Substitutions in a nanobody directed at the protease Prp

The target is the ribosomal processing cysteine protease Prp from Lachnospiraceae: MISITVCKDKTKGYRELRCEGHALFGYRGSDVVCAAVSVLVINTINGIEQFTEDAFTLDTWSEDETDSSRKPFGRKRGRKDRRQEEQNHIDVKFTEPVSERTTLLMDVLMQGLTEIQSEYGESYVTVTIKEV

The starting binder is a 124-residue nanobody: QVQLQESGGGLVQAGGSLRLSCAASGRIFSDYPMGWFRQAPGKEREFVAAIRRRGGSTYDADSVKGRFAISRDNAKNTVYLQMNSLKPEDTAVYYCAALKDIVGYPSVDNVAYWGQGTQVTVSS

Structure prediction before any mutation:
């Protein structure tokens, strides 16, 4: 299950995209819905990075169920440790009002995520929008 | 195909400064976010710093924040690592890296191309 929180401001536009969940940026065989969510999120952040000048902070990390210390994002464990589940985190914060290009990219992301949530249910993805 | 070549490593006393350079050849430099990683003897390779394709925003490991600064010059196909206030713990082979994407920036699994490495040794 992947949890997505998006913060918006009436004047500055999108402020934050926070994503957390199992299988975020990782593959698990039967979890194609989570893979689709992950690709949408990754593609959107890369698009903003590549095609806009908007400044943003980007914080990414993983943590194990038994160890709350932060680890590099997407790091793989050895095979003898397969019972551990990694929780992956992405936190994107815009430091200035966002451009029209970023707004469009984020709107497209929210459309896709909302469709996935509606079709497959909140057991796969939850999307929360907060006004700030 | 991309080839990455680091330079500027060497021996420096604690508290000193060093500037690493990484020259890219091939057609890919502006298509990649760039990063620096390091590997101390007996340790795993770890993230140091990353920079977006177009420059601007940078991302630093906590262990080097405020001391190291990554930058890039796309006209020269070069990425830099300015290292200040060096400590013996900074001793490592430093690797330039072309990243597959910005989101995975701290992960060695997100590296598309590695440089050959340059040794940095900080004496106490």
């Amino acid at each position: 299950m992947i949890s997505i929180t998006v913060c918006k401001d009436k004047t500055k536009g999108y402020r934050e995209l926070r994503c957390e969940g199992h299988a975020l940026f990782g593959y698990r065989g039967s979890d194609v819905v989570c893979a689709a969510v992950s690709v949408l999120v990754i593609n959107t952040i890369n698009g903003i990075e590549q095609f806009t000048e908007d400044a943003f902070t980007l914080d990414t990390w993983s943590e194990d169920e038994t160890d709350s210390s932060r680890k590099p994002f997407g790091r793989k464990r050895g095979r003898k440790d397969r019972r551990q589940e990694e929780q992956n985190h992405i936190d994107v914060k815009f430091t200035e009002p966002v451009s029209e290009r970023t707004t469009l990219l984020m709107d497209v992301l929210m459309q896709g995520l909302t469709e996935i949530q509606s079709e497959y249910g909140e057991s796969y993805v939850t999307v929360t929008i907060k006004e700030v | 195909q991309v080839q990455l070549q680091e330079s500027g490593g060497g021996l420096v006393q604690a508290g000193g400064s060093l500037r690493l350079s990484c020259a890219a050849s091939g057609r890919i430099f502006s298509d990649y976010p760039m990063g620096w990683f390091r590997q101390a003897p007996g340790k795993e390779r770890e993230f140091v710093a990353a920079i977006r394709r177009r420059g601007g925003s940078t991302y630093d490991a906590d262990s080097v924040k405020g001391r190291f600064a990554i930058s890039r010059d796309n006209a020269k196909n070069t990425v830099y690592l300015q290292m200040n206030s060096l400590k013996p713990e900074d001793t490592a082979v430093y690797y330039c890296a072309a990243l597959k994407d910005i989101v995975g920036y701290p992960s060695v699994d997100n590296v598309a191309y590695w440089g050959q490495g340059t040794q940095v040794t900080v004496s106490s």

Residues are numbered sequentially along each chain, without an antibody numbering scheme. The site on the target comprises a helical stretch from Ile42 to Phe51, strand residues Phe56 to Thr60 and Ile90, and loops bearing Phe25, Glu53, Pro72 and Phe73. The binder's CDR2 lies near target Glu49, while CDR3 reaches the hydrophobic surface around target Ile42, Ile45 and Leu58. All structures and binding effects here are computed predictions and may be mistaken. Substitutions are always in the binder, and each round is built on and compared with the reference, the best design so far.

Round 1. The predicted verdict on Arg53Tyr/Val103Tyr/Ser107Met is greatly reduced binding. In the reference, Arg53 of CDR2 forms a salt bridge with target Glu49, Val103 of CDR3 nestles against target Phe25, Ile42, Ile45 and Ile90, and Ser107 only grazes the target. The variant cannot be placed reliably. Lost charge pairing and crowding are both plausible causes, but the three changes cannot be separated.

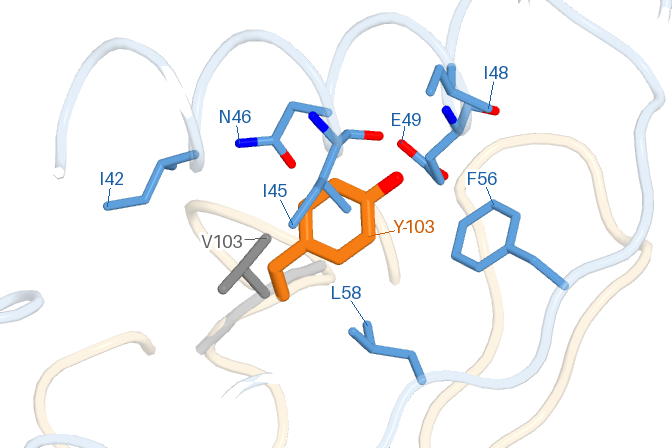
Val103Tyr overlaid on the reference pose near target Ile42, Ile45 and Leu58, with the old side chain gray, the new one orange and target residues blue. Only one of the repeated predictions is pictured each time, with dashes for its possible hydrogen bonds; a bond that most other predictions lack is treated as absent in the text.

Round 2. Compared with the reference, the binder carrying Ser107Gln shows essentially no change in predicted affinity. The longer glutamine lies against the target loop from Pro72 to Gly74 and hydrogen bonds to the Phe73 backbone, where serine hardly reaches. Extra contact does not guarantee a benefit, and Ser107 stays.

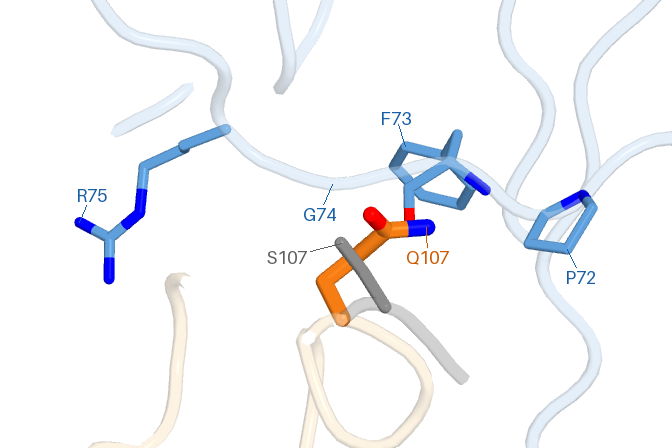
Ser107Gln beside target Pro72, Phe73, Gly74 and Arg75.

Round 3. With Pro33Leu/Arg53Ile, the binder is expected to bind far less tightly. Pro33 in CDR1 only brushes target Glu49, whereas Arg53 pairs with its carboxylate, something isoleucine cannot do. That may explain why no dependable complex emerges, although removing proline could also reshape CDR1.

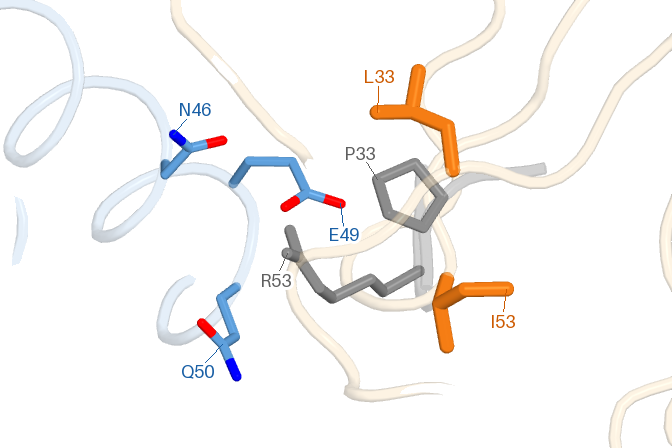
Pro33Leu/Arg53Ile overlaid on the reference pose, with target Asn46, Glu49 and Gln50.

Round 4. Arg52Lys/Arg53Gly is predicted to be a large step back from the reference. In CDR2, Arg52 hydrogen bonds to the target backbone at Ile48, Glu49, Thr52 and Asp54. Lysine keeps the charge but lacks arginine's broad array of donors, and glycine removes the neighboring side chain altogether. The binding arrangement becomes uncertain, and either change could be responsible.

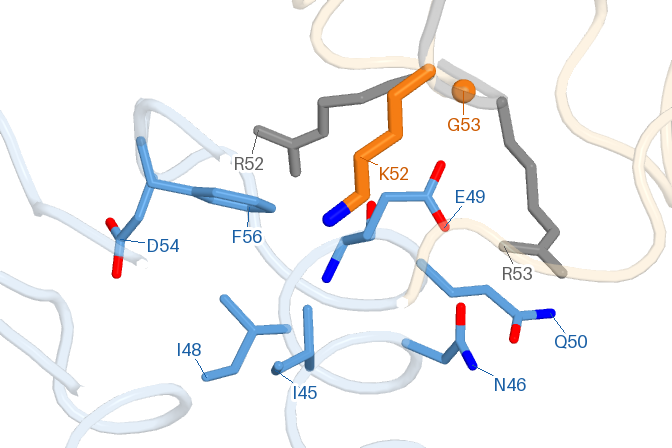
Arg52Lys/Arg53Gly overlaid on the reference pose, with target Ile48, Glu49, Gln50 and Asp54.

Round 5. For Pro106Arg, the computed verdict is improved binding. Proline at this CDR3 position only skims target Thr60, Pro72 and Phe73. Arginine forms a salt bridge with target Asp59, hydrogen bonds to the Thr60 backbone and rests against Pro72. Its length and polar tip appear to suit this junction of strand and loop. The variant becomes the reference.

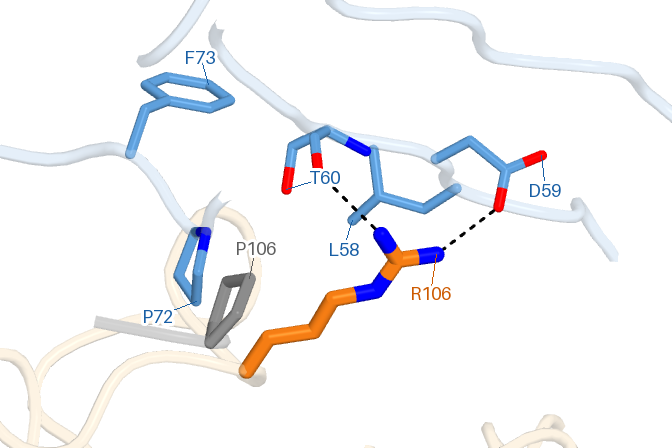
Pro106Arg with target Asp59, Thr60, Pro72 and Phe73.

Round 6. Relative to the reference, Arg54Gln leaves predicted affinity about the same. Arg54 in CDR2 has a salt bridge with target Glu53 and a hydrogen bond to the Gln50 backbone, but also sits near the like-charged target Arg101. Glutamine makes no lasting contact, so attraction and repulsion may be lost together and roughly cancel. Arg54 is retained.

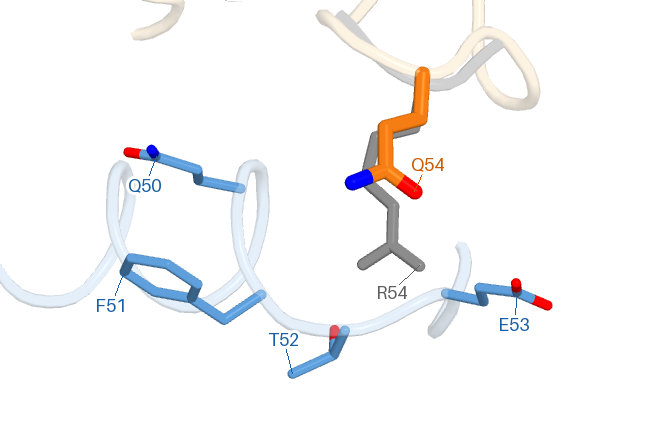
Arg54Gln beside target Gln50, Thr52 and Glu53.

Round 7. With Arg53Lys, the binder is expected to bind much less tightly. Lysine keeps the main-chain hydrogen bond and packing with target Glu49, but loses the salt bridge and trades packing on Gln50 for a hydrogen bond. Binder Arg52 picks up contact with target Phe56. This single substitution suggests that positive charge is insufficient here and that arginine's reach and flat guanidinium group matter.

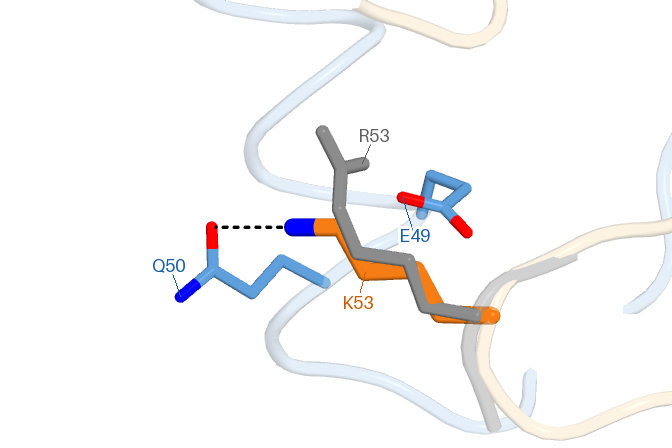
Arg53Lys with target Glu49 and Gln50.

Round 8. Arg54Pro/Val103Ser marks a steep predicted regression from the reference. Proline gives up the contacts of Arg54 with target Gln50 and Glu53, and constrains the CDR2 backbone. Serine replaces valine's packing against target Ile45 and Phe73 with glancing contacts. Since round 6 tolerates losing Arg54, suspicion falls on proline's rigidity or on a small polar group facing a hydrophobic surface.

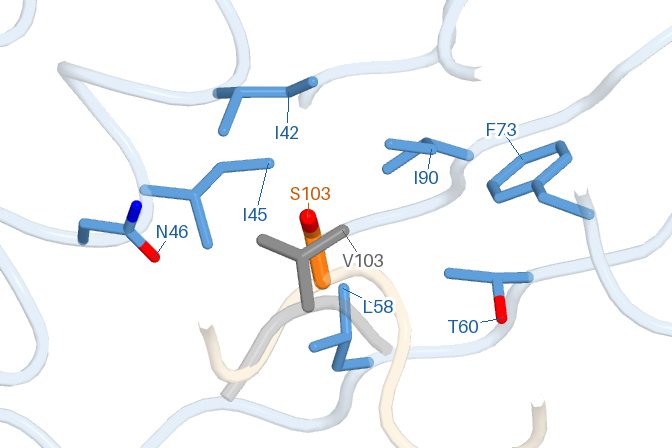
Val103Ser among target Ile42, Ile45, Leu58 and Phe73.

Round 9. The modelled verdict on Tyr59Asn/Asp101Asn/Gly104Leu is stronger binding. In CDR2, Asn59 gives up tyrosine's contacts along target Phe56 to Leu58 and instead hydrogen bonds to the Leu58 backbone. In CDR3, neutral Asn101 settles against target Asn46, and Leu104 reaches target Phe25 and Phe73, where glycine has no steady contact. Binder Arg52 shifts its backbone partners toward target Phe56, and Arg53 gains a hydrogen bond to target Asn46. Covering aromatic surface with leucine plausibly helps, but no substitution is isolated. All three enter the reference.

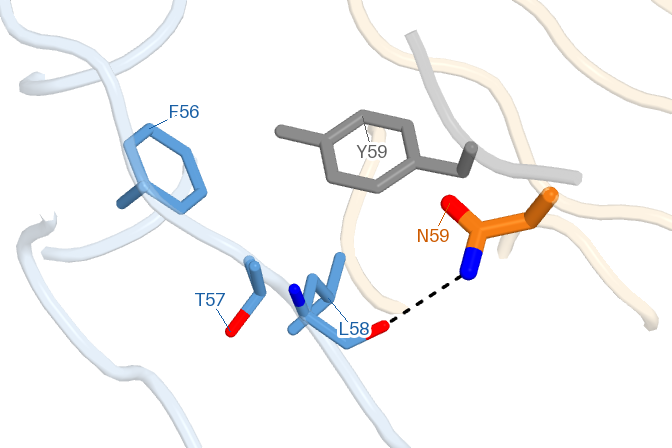
Tyr59Asn beside target Phe56, Thr57 and Leu58.

Round 10. Against the reference, the binder carrying Arg53Tyr shows a loss of predicted affinity. Tyrosine still lies against target Glu49 and Gln50 and hydrogen bonds to their backbone, which may cushion the loss. However, arginine's salt bridge to Glu49 and hydrogen bond to Asn46 disappear. Binder Arg52 takes over the pairing with Glu49, apparently without fully compensating.

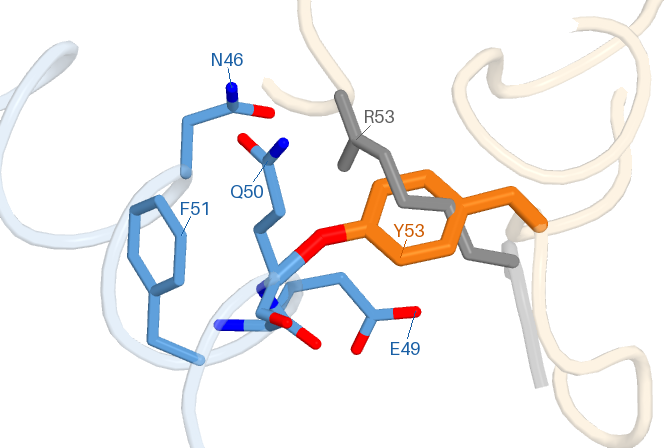
Arg53Tyr with target Asn46, Glu49 and Gln50.

Round 11. With Pro33Ala/Arg54Tyr, weaker binding is expected. Alanine, like proline, scarcely meets target Glu49. Tyrosine keeps the packing against target Glu53 but loses the hydrogen bonds that Arg54 now makes to the backbone of Glu49, Gln50 and Thr52. Binder Arg53 also loses its salt bridge and its bond to target Asn46, so the cost may come from a wider rearrangement of CDR2.

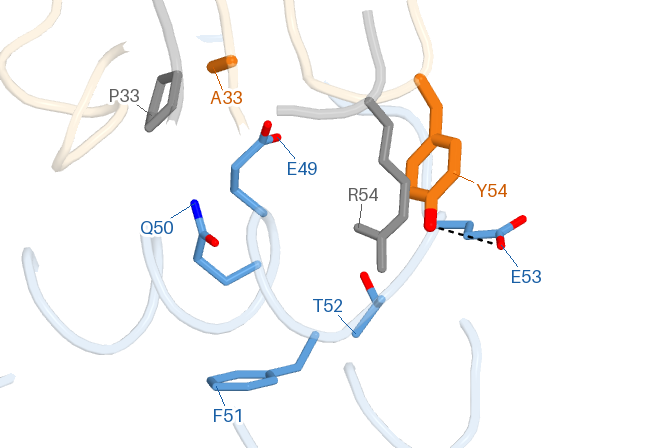
Pro33Ala/Arg54Tyr with target Glu49, Gln50, Thr52 and Glu53.

Round 12. Leu104Trp is a predicted regression from the reference. Tryptophan keeps contact with target Phe73 but exchanges Phe25 for Ile42. Around it, binder Ile102 loses its main-chain hydrogen bond to target Asn46 and Tyr105 its bond to target Thr60, although Val103 and Arg106 gain polar contacts. The larger ring seems to shift CDR3 into a less favorable fit.

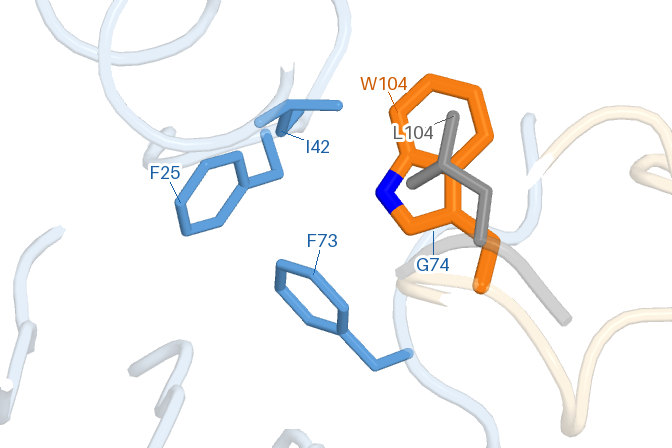
Leu104Trp among target Phe25, Ile42 and Phe73.

Round 13. The predicted verdict on Arg53Tyr/Arg54Ser is sharply reduced binding. Tyr53 keeps only a main-chain hydrogen bond to target Glu49, and Ser54 touches target Glu53 without arginine's bonds to the target backbone. The loss exceeds that for Arg53Tyr alone, suggesting that Arg54 helps hold CDR2 in place, at least once its neighbor is changed.

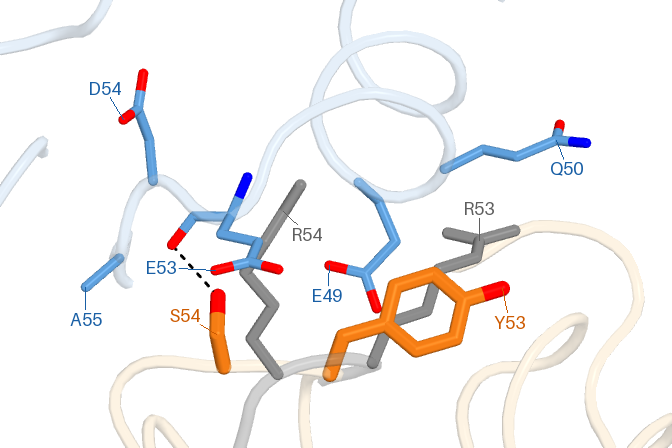
Arg53Tyr/Arg54Ser near target Glu49, Gln50 and Glu53, with the reference binder overlaid on the new pose.

Round 14. Compared with the reference, the binder carrying Val103Tyr shows a large drop in predicted affinity. Valine fits against target Ile42, Ile45 and Ile90, whereas the tyrosine variant has no trustworthy bound position. The ring is probably too bulky for this recess. This substitution alone could therefore account for the result of round 1.

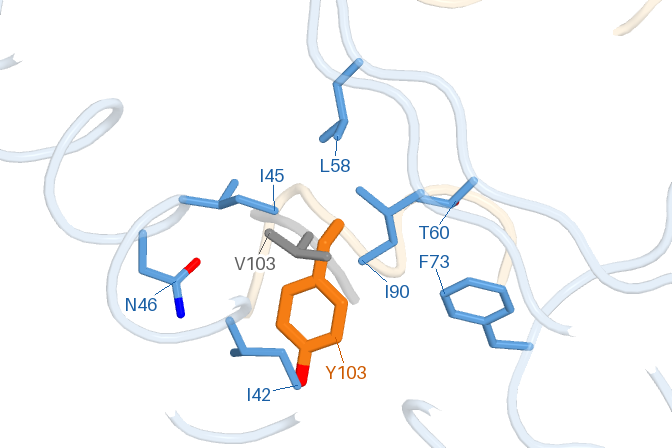
Val103Tyr with target Ile42, Ile45, Leu58 and Ile90.

Round 15. With Val103Leu/Arg106Val/Ser107Glu, the binder is expected to bind far more weakly. Leucine preserves valine's contacts and adds target Val41. Val106 loses arginine's hydrogen bond to the target Thr60 backbone and its packing on Pro72 and Phe73, while Glu107 only grazes target Phe73 and Arg75. Removing Arg106 is a plausible cause given round 5, but leucine's own effect remains unknown.

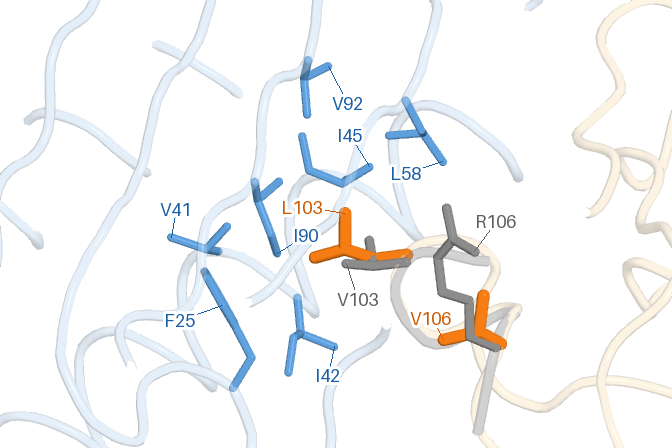
Val103Leu/Arg106Val with target Val41, Ile42, Ile45 and Ile90.

Round 16. Tyr105Leu/Asp109Glu is a predicted improvement on the reference. Leu105 gives up tyrosine's contacts with target Leu58 and Thr60, and position 109 has no steady contact with either side chain. These local changes do not explain the gain. Elsewhere in CDR3, the Lys100 main chain bonds to target Asn46, Asn101 meets target Ile42 and Ile102 meets target Ile45, while contacts with target Leu58, Thr60 and Ile90 lapse. The loop may be settling closer to the helix. Both substitutions are carried forward.

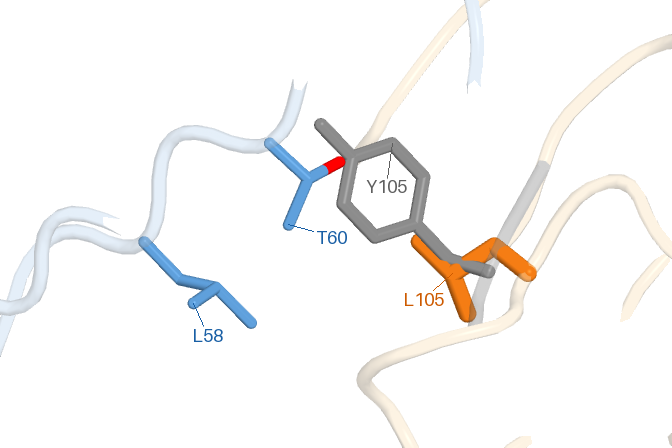
Tyr105Leu beside target Leu58 and Thr60.

Round 17. For Ile28Thr/Arg54Ser/Glu109Asp, the computed verdict is greatly weakened binding. Positions 28, in CDR1, and 109 make no lasting target contact before or after. Ser54 loses arginine's hydrogen bonds to the backbone of target Glu49, Gln50 and Thr52. Binder Arg52 moves from target Phe56 toward Glu49 and Thr52, and Lys100 releases target Asn46. Arg54Ser is the most direct suspect, though indirect effects of the other two remain possible.

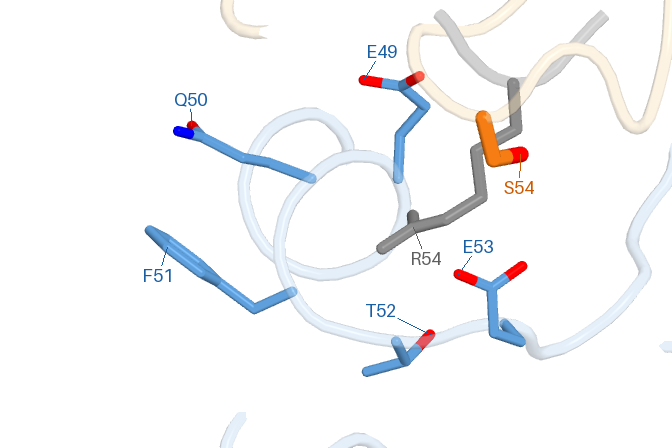
Arg54Ser with target Glu49, Gln50, Thr52 and Glu53.

The best design comes from round 16 and carries Tyr59Asn/Asp101Asn/Gly104Leu/Tyr105Leu/Pro106Arg/Asp109Glu. It has a confidently modelled interface and is predicted to bind far better than the starting nanobody.

Its sequence is: QVQLQESGGGLVQAGGSLRLSCAASGRIFSDYPMGWFRQAPGKEREFVAAIRRRGGSTNDADSVKGRFAISRDNAKNTVYLQMNSLKPEDTAVYYCAALKNIVLLRSVENVAYWGQGTQVTVSS

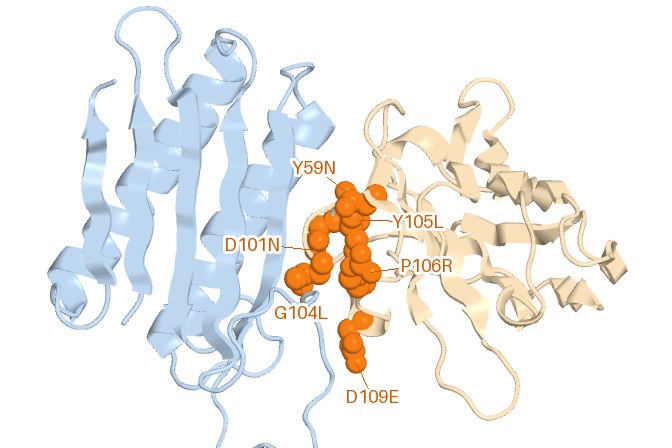
The final complex, with the target pale blue, the binder pale orange and side chains that differ from the start shown as orange spheres.

For this target, the predictions favor an arginine-rich CDR2 beside a compact hydrophobic stretch of CDR3. Binder Arg53 has the clearest support: it engages target Asn46, Glu49 and Gln50, and neither lysine nor tyrosine matches it. Arg52, against target Glu49 and Phe56, is never changed alone. Arg54 is replaceable by glutamine early on, but looks worth keeping once it bonds to the target backbone at Glu49, Gln50 and Thr52.

In CDR3, the favored arrangement has the main chain of Lys100 and Ile102 bonded to target Asn46, with neutral Asn101 alongside. Aliphatic side chains at binder positions 102 to 104 cover target Ile42, Ile45, Phe56, Leu58 and Phe73. Arginine is preferred at 106, although only its packing against target Pro72 persists in the final model. The predictions argue against replacing Arg53, placing large aromatic rings at 103 or 104, and assuming that more contacts at one position mean a better binder.